# Side-chain requirements of a nanobody designed against an ABM domain

The surface covered by the binder combines a helical region, where basic and polar side chains lie beside leucines, with a methionine-bearing loop and neighbouring strand residues. It belongs to an ABM domain-containing protein from an Acidimicrobiaceae bacterium, and the binder is a nanobody (VHH) of 118 residues.

Target sequence: MIVLAGNITFDPERSDDMLAAVATVVEATRAEEGCLEYVIAADPLIAGQLNLFERWESDEHLGAHQKADHSRIFQRALGDCGMSGVSIERYDGASVTKLL

Starting binder: QVQLVESGGGLVQPGGSLRLSCAASGFDLEDYWNNWYRQVPGQGLEWVTSIIFDFLETYADSVKGRFTVSRDNPKSTVSLQMNSLKPEDTGVYYCMARQMYNPDNYHWGQGTQVTVSS

Predicted structure:
């Protein structure tokens, strides 16, 4: 199980277009095999920041996601919306305990 | 066979320009982040610049404003335009590609020599 977490920065004047692209990629990605969790959300305090949280079953599933048409379309949308930074961390071998 | 091959190095006078090229084969460059590093004589390996996709560029402070990185996905090439070269820029320049979601998948070029000397 793989966890990805981080943020992306983009041109805050493009927020409407950015969030429309986010909704599209999130819908398509949640339908993928091996996608356990997929969240992209605007930061409530920082204009032009998206926060990311993803869980994937395996490297094979994550690799298929990376090559998917909806992922490549989202990459172009990031460029169109003035992406200016990215910080993503990968976590391997995490234990999961459900609290609620 | 997976390869990155740098070219365009050489000898240039201070204030001159060079354009380095990095040709990728055997893998899909669109799945990777691209980096330039240099090994300066008497120093370790130094990060120079990165490009993510074909638009998100970052630079070391020492080269900002003088160097420009670019990527041409259809041609599977990454380029480094180096202007206003200084003797301190002398070194072996390496192209590196690292997979965006799996950092254990990476490839290095063999390097190209850049010498800035009068």
């Amino acid at each position: 199980m793989i966890v990805l977490a981080g943020n992306i920065t983009f041109d805050p004047e493009r927020s409407d277009d950015m969030l429309a692209a986010v909704a599209t990629v999130v819908e398509a990605t949640r339908a993928e095999e091996g996608c356990l969790e997929y969240v992209i959300a605007a930061d409530p305090l920082i204009a032009g920041q998206l926060n990311l949280f993803e869980r994937w079953e395996s490297d094979e599933h994550l690799g298929a996601h990376q090559k998917a048409d909806h992922s490549r379309i989202f990459q172009r949308a990031l460029g169109d919306c003035g992406m200016s930074g990215v910080s993503i961390e990968r976590y391997d071998g995490a234990s999961v305990t459900k609290l609620l | 066979q997976v390869q990155l091959v740098e070219s365009g190095g050489g000898l240039v006078q201070p204030g001159g320009s060079l354009r380095l090229s990095c040709a990728a084969s055997g893998f899909d460059l669109e799945d990777y982040w691209n980096n330039w590093y240099r090994q300066v004589p008497g120093q370790g390996l130094e990060w120079v610049t990165s490009i993510i996709f074909d638009f998100l560029e970052t630079y070391a402070d020492s080269v900002k404003g003088r160097f420009t990185v670019s990527r041409d996905n259809p041609k599977s090439t990454v380029s480094l335009q180096m202007n206003s070269l200084k003797p301190e820029d002398t070194g072996v320049y390496y192209c590196m590609a690292r997979q965006m979601y799996n950092p254990d998948n990476y490839h290095w070029g063999q390097g190209t020599q850049v010498t800035v000397s009068s």

Residues are numbered sequentially along each chain, without an antibody numbering scheme. All structures, and all gains, losses and neutral effects, are computational estimates rather than measurements.

At the start, binder D28, E30 and D31 in CDR1 form salt bridges with target R72, and D31 also pairs with target K67. In CDR2, F53, F55 and L56 gather around target M83, while M100 and Y101 in CDR3 lie against target Q66. Each trial introduces swaps into the template, meaning the best design so far.

## 1. I52L+L56Y

In CDR2, I52 grazes target V86 and L56 rests on target M83, S84 and G85. In this binder, I52L+L56Y is predicted to boost binding, and the variant becomes the template.

Y56 extends the packing to target V86, while L52 makes only marginal contact. The larger ring probably covers the strand more fully, although the swaps are not tested separately. The gain comes even though binder D31 and M100 loosen their contact with target Q66.

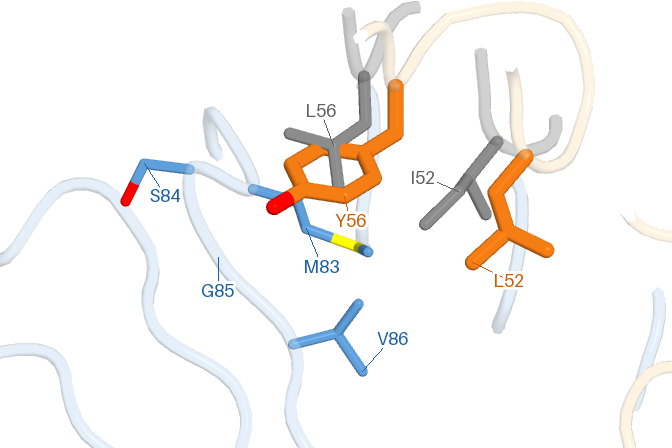
L56Y and I52L beside target M83, S84, G85 and V86, with old side chains in gray, new ones in orange and target residues in blue. These views use one predicted model apiece and draw its polar contacts as dashes; the text goes by what most predictions agree on, which may be fewer bonds.

## 2. Y56E+Y101D

Binder Y56 covers target M83 to V86, while Y101 lies against target L4, L62, Q66 and I88 and has a backbone hydrogen bond to R90. In the Y56E+Y101D variant, predicted recognition of the target is far poorer than in the template.

The variant cannot be placed reliably on the target. Burying carboxylates where aromatic rings had packed is probably costly.

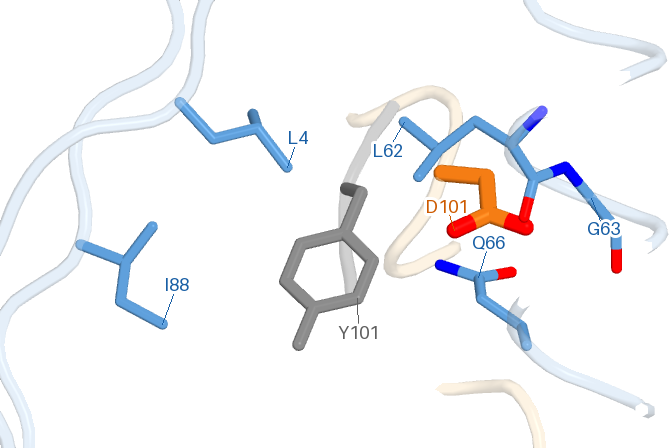
Y101D laid onto the template's pose, near target L4, L62, Q66 and I88.

## 3. W33I+M100Y

W33 in CDR1 has no persistent target contact, and M100 in CDR3 only brushes target Q66 and Q75. Variant W33I+M100Y is predicted to be affinity-enhancing, and both swaps enter the template.

Y100 packs against target Q66 and hydrogen-bonds to both glutamines, whose amides suit a phenolic hydroxyl. Nearby, binder Y101 trades target L4 for G63, and E30 gains a backbone hydrogen bond to target R72. The new tyrosine offers the simplest explanation, but I33, still without steady contact, may act indirectly.

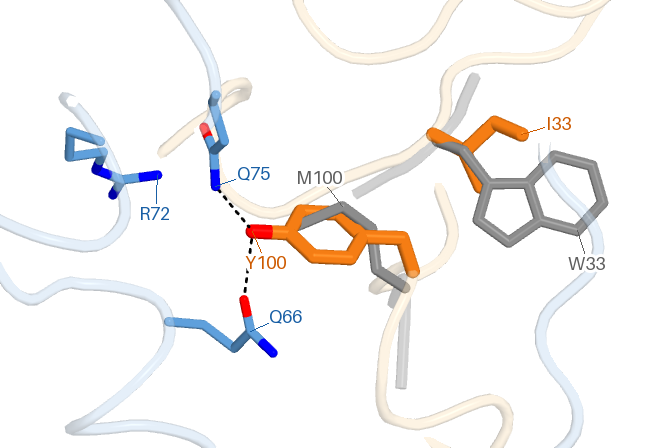
M100Y and W33I, with target Q66, R72 and Q75.

## 4. E57K+Y100F

E57 in CDR2 has no stable partner on the target, whereas Y100 bonds to target Q66 and Q75. In this binder, E57K+Y100F reduces modelled binding, so the template stands.

Lacking the hydroxyl, F100 loses both hydrogen bonds and scarcely reaches target Q66. This plausibly contributes, though the charge reversal at K57 could matter even without direct contact.

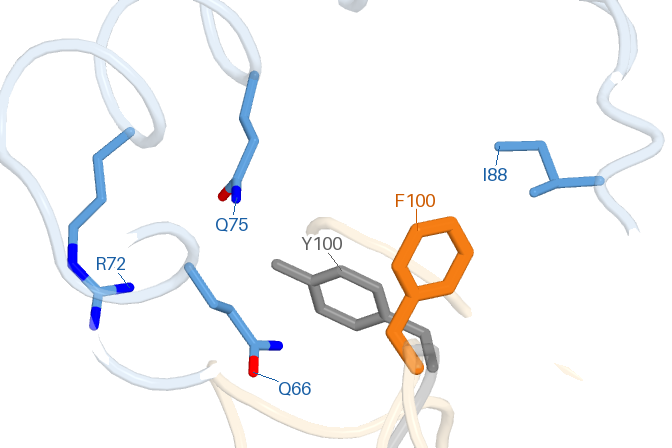
Y100F among target Q66, R72, Q75 and I88.

## 5. Y101P+P103I

In CDR3, Y101 sits against target L62, G63 and Q66, and P103 grazes target R90. In the Y101P+P103I variant, computed recognition falls far below that of the template.

P101 keeps the backbone bond to target R90 and meets L4 and L62, but no longer covers G63 or Q66. I103 finds no lasting contact, and binder Y100 loses its side-chain bond to target Q66. Removing the aromatic ring and relocating a proline may both disturb the loop.

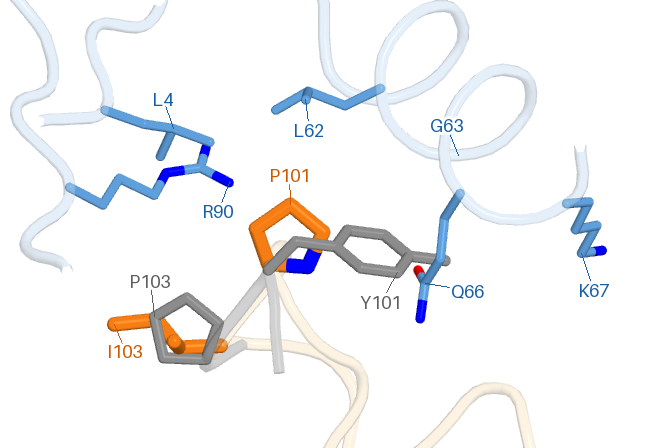
Y101P and P103I, with target L4, L62, G63, Q66 and R90.

## 6. Q99L+Y100I

Q99 in CDR3 lacks a steady contact, while its neighbour Y100 engages target Q66 and Q75. Variant Q99L+Y100I is computed to be roughly affinity-preserving and is not carried forward.

L99 remains unengaged, and I100 only skims target Q66. The tyrosine's hydrogen bonds therefore appear dispensable in this setting. New contacts, from binder D31 to target Q66 and from binder Y101 to target L4, may compensate.

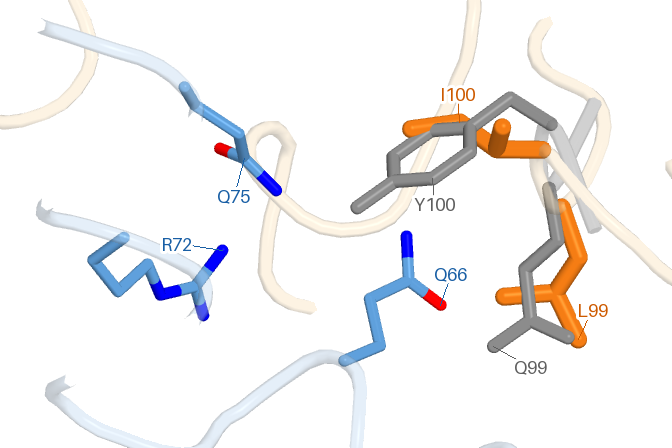
Y100I and Q99L, with target Q66, R72 and Q75.

## 7. E30W+D31E

In CDR1, E30 holds target R72 through a salt bridge and a backbone hydrogen bond, and D31 pairs with target K67 and R72. In this binder, E30W+D31E does not appreciably alter predicted binding, and the template is kept.

W30 lies against target Q75 and E31 retains K67, but neither pairs with R72. Either the new packing offsets the loss, or these salt bridges contribute little.

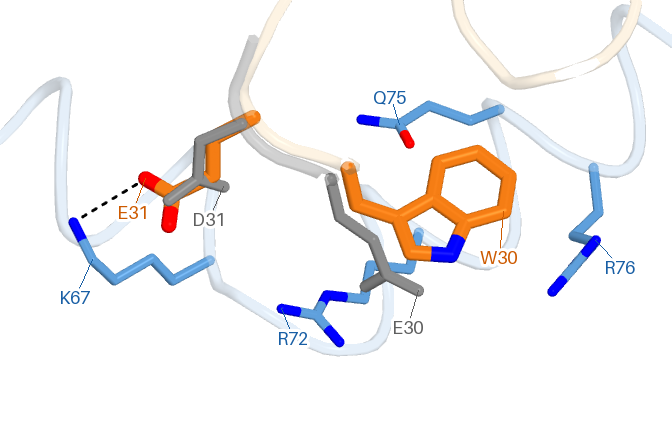
D31E and E30W near target K67, R72, Q75 and R76.

## 8. D31S+F53H

Binder D31 pairs with target K67 and R72, and F53 in CDR2 rests on target Q75 and M83. In the D31S+F53H variant, recognition is predicted to be much poorer than in the template.

S31 has no steady contact, and H53 keeps target Q75 but loses M83. A smaller, more polar ring probably suits the methionine less well, although the disengagement of position 31 may share responsibility.

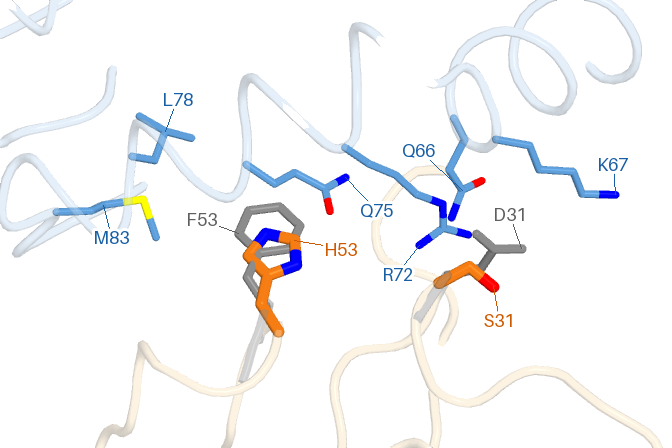
F53H and D31S, with target K67, R72, Q75 and M83.

## 9. L52I+Y100F

Binder L52 lightly touches target M83 and V86, and Y100 hydrogen-bonds to target Q66 and Q75. Variant L52I+Y100F is modelled as affinity-lowering.

I52 grazes only target V86, while F100 packs against Q66 without either hydrogen bond. Phenylalanine again accompanies a decline, as in trial 4, which suggests that a ring here benefits from a hydroxyl. Neither trial isolates that swap.

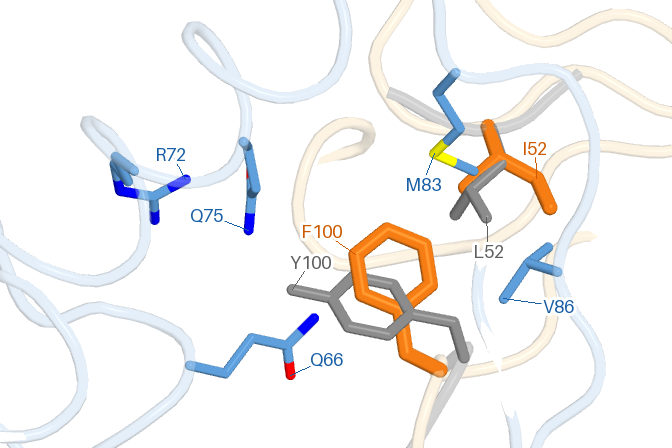
Y100F and L52I, with target Q66, Q75, M83 and V86.

## 10. D28E+D31Q

Binder D28 and D31 both form salt bridges with target R72, and D31 also pairs with target K67. In this binder, D28E+D31Q leaves computed binding about the same, and the template does not change.

E28 hardly reaches target R72, while Q31 lies against target Q66 and K67 without a salt bridge. Together with trials 7 and 8, this suggests that contact with K67 may matter more than charge at binder position 31.

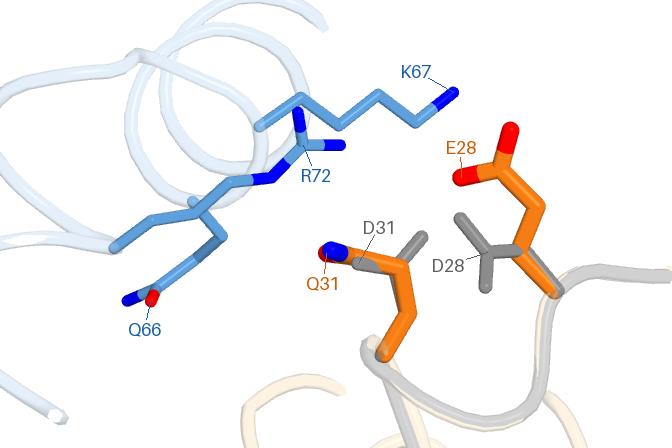
D31Q and D28E beside target Q66, K67 and R72.

## 11. Y101I+P103F

Binder Y101 covers target L62, G63 and Q66, and P103 just reaches target R90. In the Y101I+P103F variant, modelled recognition is far weaker than in the template.

I101 keeps target L62, Q66 and the backbone bond to R90 but loses G63, and F103 has no stable partner. These modest changes do not fully explain so large a decline. As in trial 5, losing P103 may remove a useful restraint on CDR3.

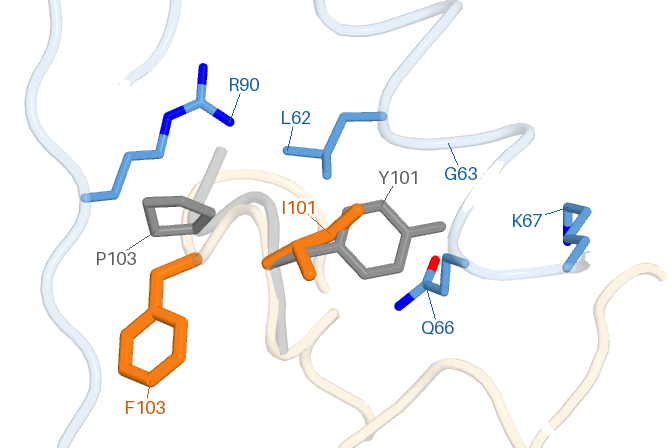
Y101I and P103F, with target L62, G63, Q66 and R90.

## 12. F55H+Y56L

In CDR2, F55 lies over target L78, G79 and M83, and Y56 runs along target M83 to V86. Variant F55H+Y56L is predicted to be strongly affinity-lowering.

H55 retains only target G79, whereas L56 reaches the same residues as the tyrosine. Lost hydrophobic contact with target L78 and M83 is the likelier cause, though the return to leucine may add to it.

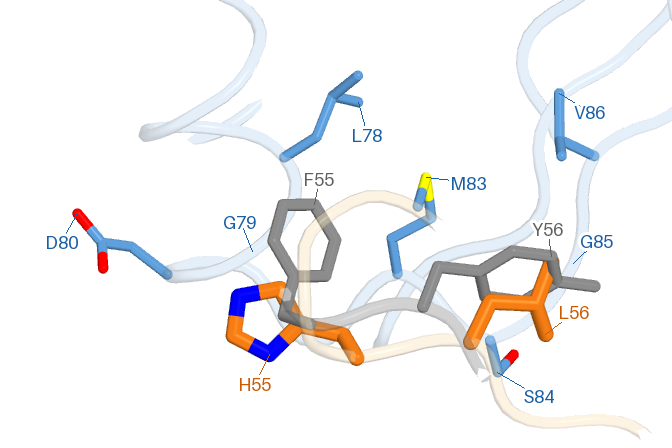
Y56L and F55H, with target L78, G79 and M83 to V86.

## 13. Y56H+Y100S

Binder Y56 spans target M83 to V86, and Y100 bonds to target Q66 and Q75. In this binder, Y56H+Y100S sharply reduces predicted binding.

H56 keeps only target M83, and S100 is left with a glancing contact to Q66. The smaller side chains uncover separate patches at once, which probably accounts for the size of the effect.

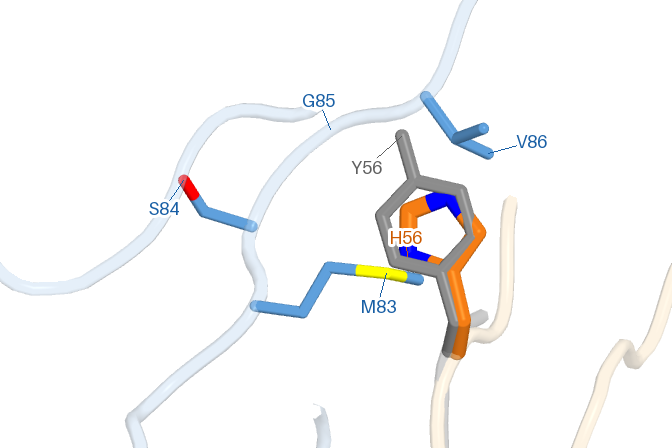
Y56H against target M83, S84, G85 and V86.

## 14. F53Y+N102D

Binder F53 rests on target Q75 and M83, while N102 in CDR3 brushes target D59 and R90. In the F53Y+N102D variant, expected recognition is poorer than in the template.

Y53 preserves the ring's contacts, but D102 brings a negative charge close to target D59, and binder Y100 loses its bond to target Q66. Repulsion is a plausible cause, although a cost from the added hydroxyl cannot be excluded.

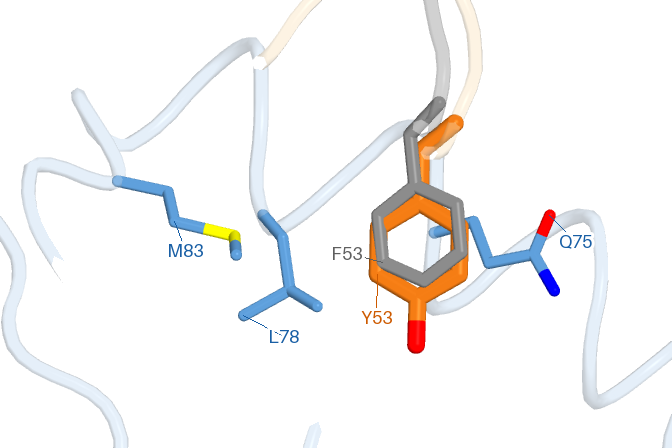
F53Y beside target Q75, L78 and M83.

## 15. Y56S+Y101T

Binder Y56 covers target M83 to V86, and Y101 covers target L62, G63 and Q66. Variant Y56S+Y101T is computed to lower affinity greatly.

No dependable bound arrangement emerges. Small neutral residues fare poorly at the same positions as the acids of trial 2, so losing the rings seems damaging even without added charge.

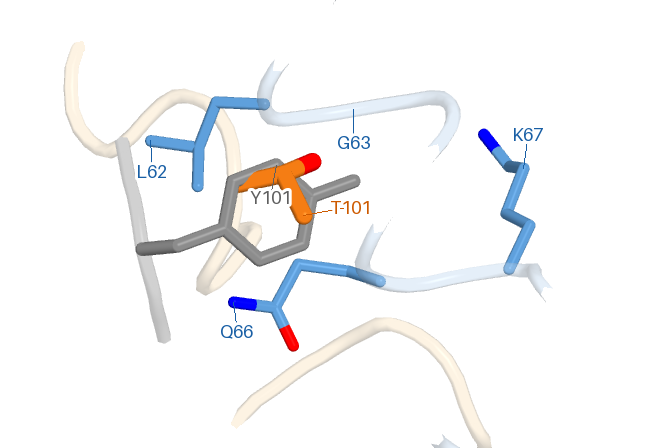
Y101T laid onto the template's pose, near target L62, G63, Q66 and K67.

## 16. D28E+N102R

Binder D28 pairs with target R72, and N102 lies at the fringe of target D59 and R90. In this binder, D28E+N102R is expected to reduce binding.

R102 gains packing and a salt bridge with target D59, while E28 has no steady contact. Since D28E is tolerated in trial 10, the contacts do not readily explain the decline.

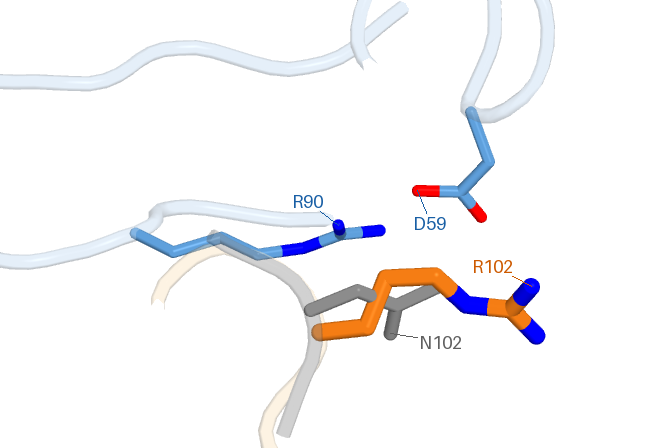
N102R with target D59 and R90.

## 17. F53G+Y100S

Binder F53 meets target Q75 and M83, and Y100 meets target Q66 and Q75. In the F53G+Y100S variant, predicted recognition is far poorer than in the template.

The modelled complex is too uncertain for contacts to be assigned. Removing both rings around target Q75 probably leaves a gap, and glycine may also loosen CDR2.

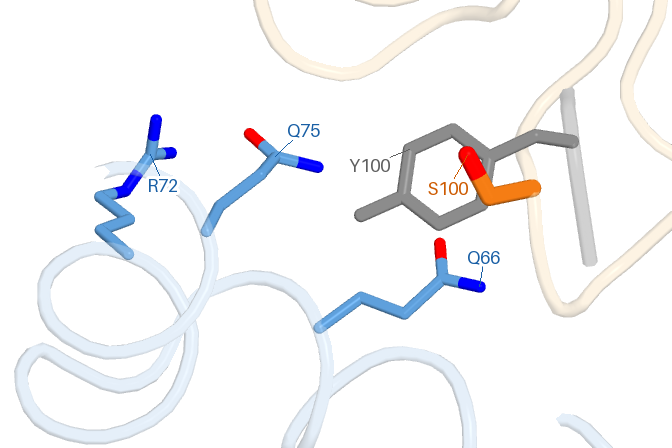
Y100S with target Q66, R72 and Q75.

## 18. F53Y+Y101L

Binder F53 contacts target Q75 and M83, and Y101 contacts target L62, G63, Q66 and R90. Variant F53Y+Y101L is predicted to be affinity-lowering.

Y53 keeps the same partners, L101 exchanges target G63 for L4, and binder Y100 loses its bond to target Q66. Leucine may partly replace the ring, but trial 14 also declines with F53Y, so either swap could be responsible.

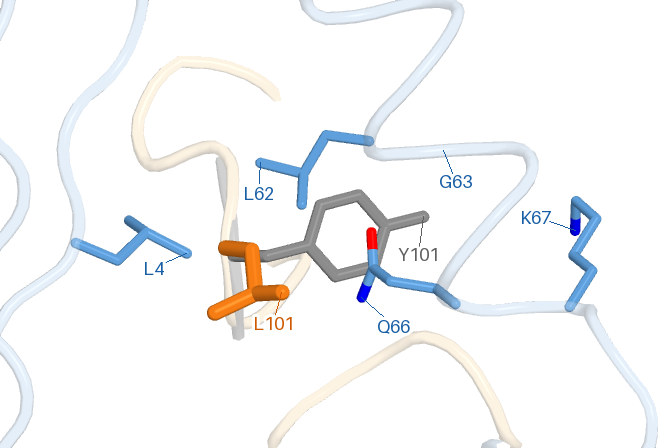
Y101L among target L4, L62, G63 and Q66.

## 19. F53S+Y56W

In CDR2, F53 and Y56 share target M83, the former also reaching Q75 and the latter S84 to V86. In this binder, F53S+Y56W greatly reduces computed binding.

The variant has no trustworthy placement. Serine presumably gives up the hydrophobic contact at position 53, and tryptophan may be too bulky for the strand, but the effects cannot be separated.

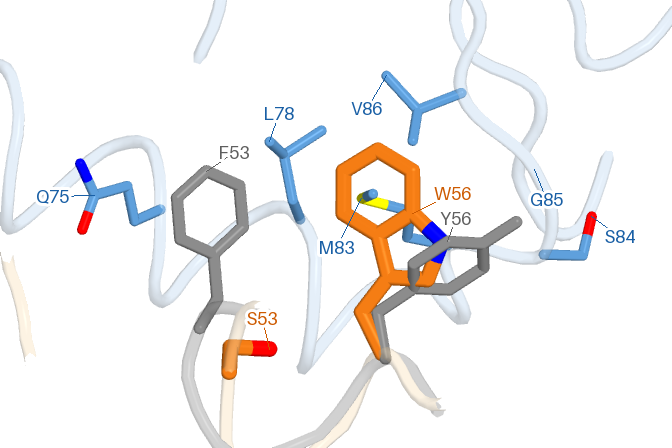
Y56W and F53S laid onto the template's pose, with target Q75, L78 and M83 to V86.

## The resulting design and the target's preferences

The best design is the template established in trial 3, which carries W33I+I52L+L56Y+M100Y. It is predicted to bind far better than the starting nanobody, and its interface is modelled with confidence.

Final binder: QVQLVESGGGLVQPGGSLRLSCAASGFDLEDYINNWYRQVPGQGLEWVTSILFDFYETYADSVKGRFTVSRDNPKSTVSLQMNSLKPEDTGVYYCMARQYYNPDNYHWGQGTQVTVSS

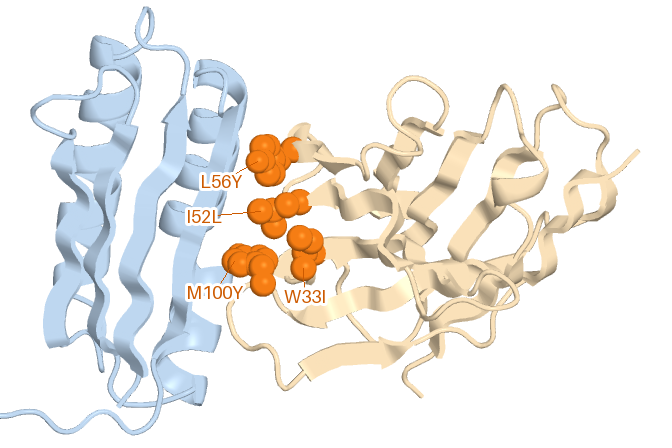
The whole final complex, with the target in pale blue, the binder in pale orange and side chains that differ from the start as orange spheres.

The predictions favour an aromatic cluster around target M83, with binder F53 reaching Q75, F55 covering L78 and G79, and Y56 following the strand to V86. In CDR3 they favour Y101 against target L62, G63 and Q66, with a backbone bond to R90, and Y100 hydrogen-bonded to target Q66 and Q75, although I100 is tolerated alongside L99. The acidic CDR1 complements target K67 and R72, but individual salt bridges appear replaceable.

Because the swaps come in pairs, each positional preference is an inference. With that limit, the predictions argue against small or polar replacements for the rings at binder positions 53, 55, 56, 100 and 101, against phenylalanine at 100, against either charge at 102, and against replacing P103. Above all, they favour keeping aromatic side chains over both the M83 patch and the Q66 helix of the target.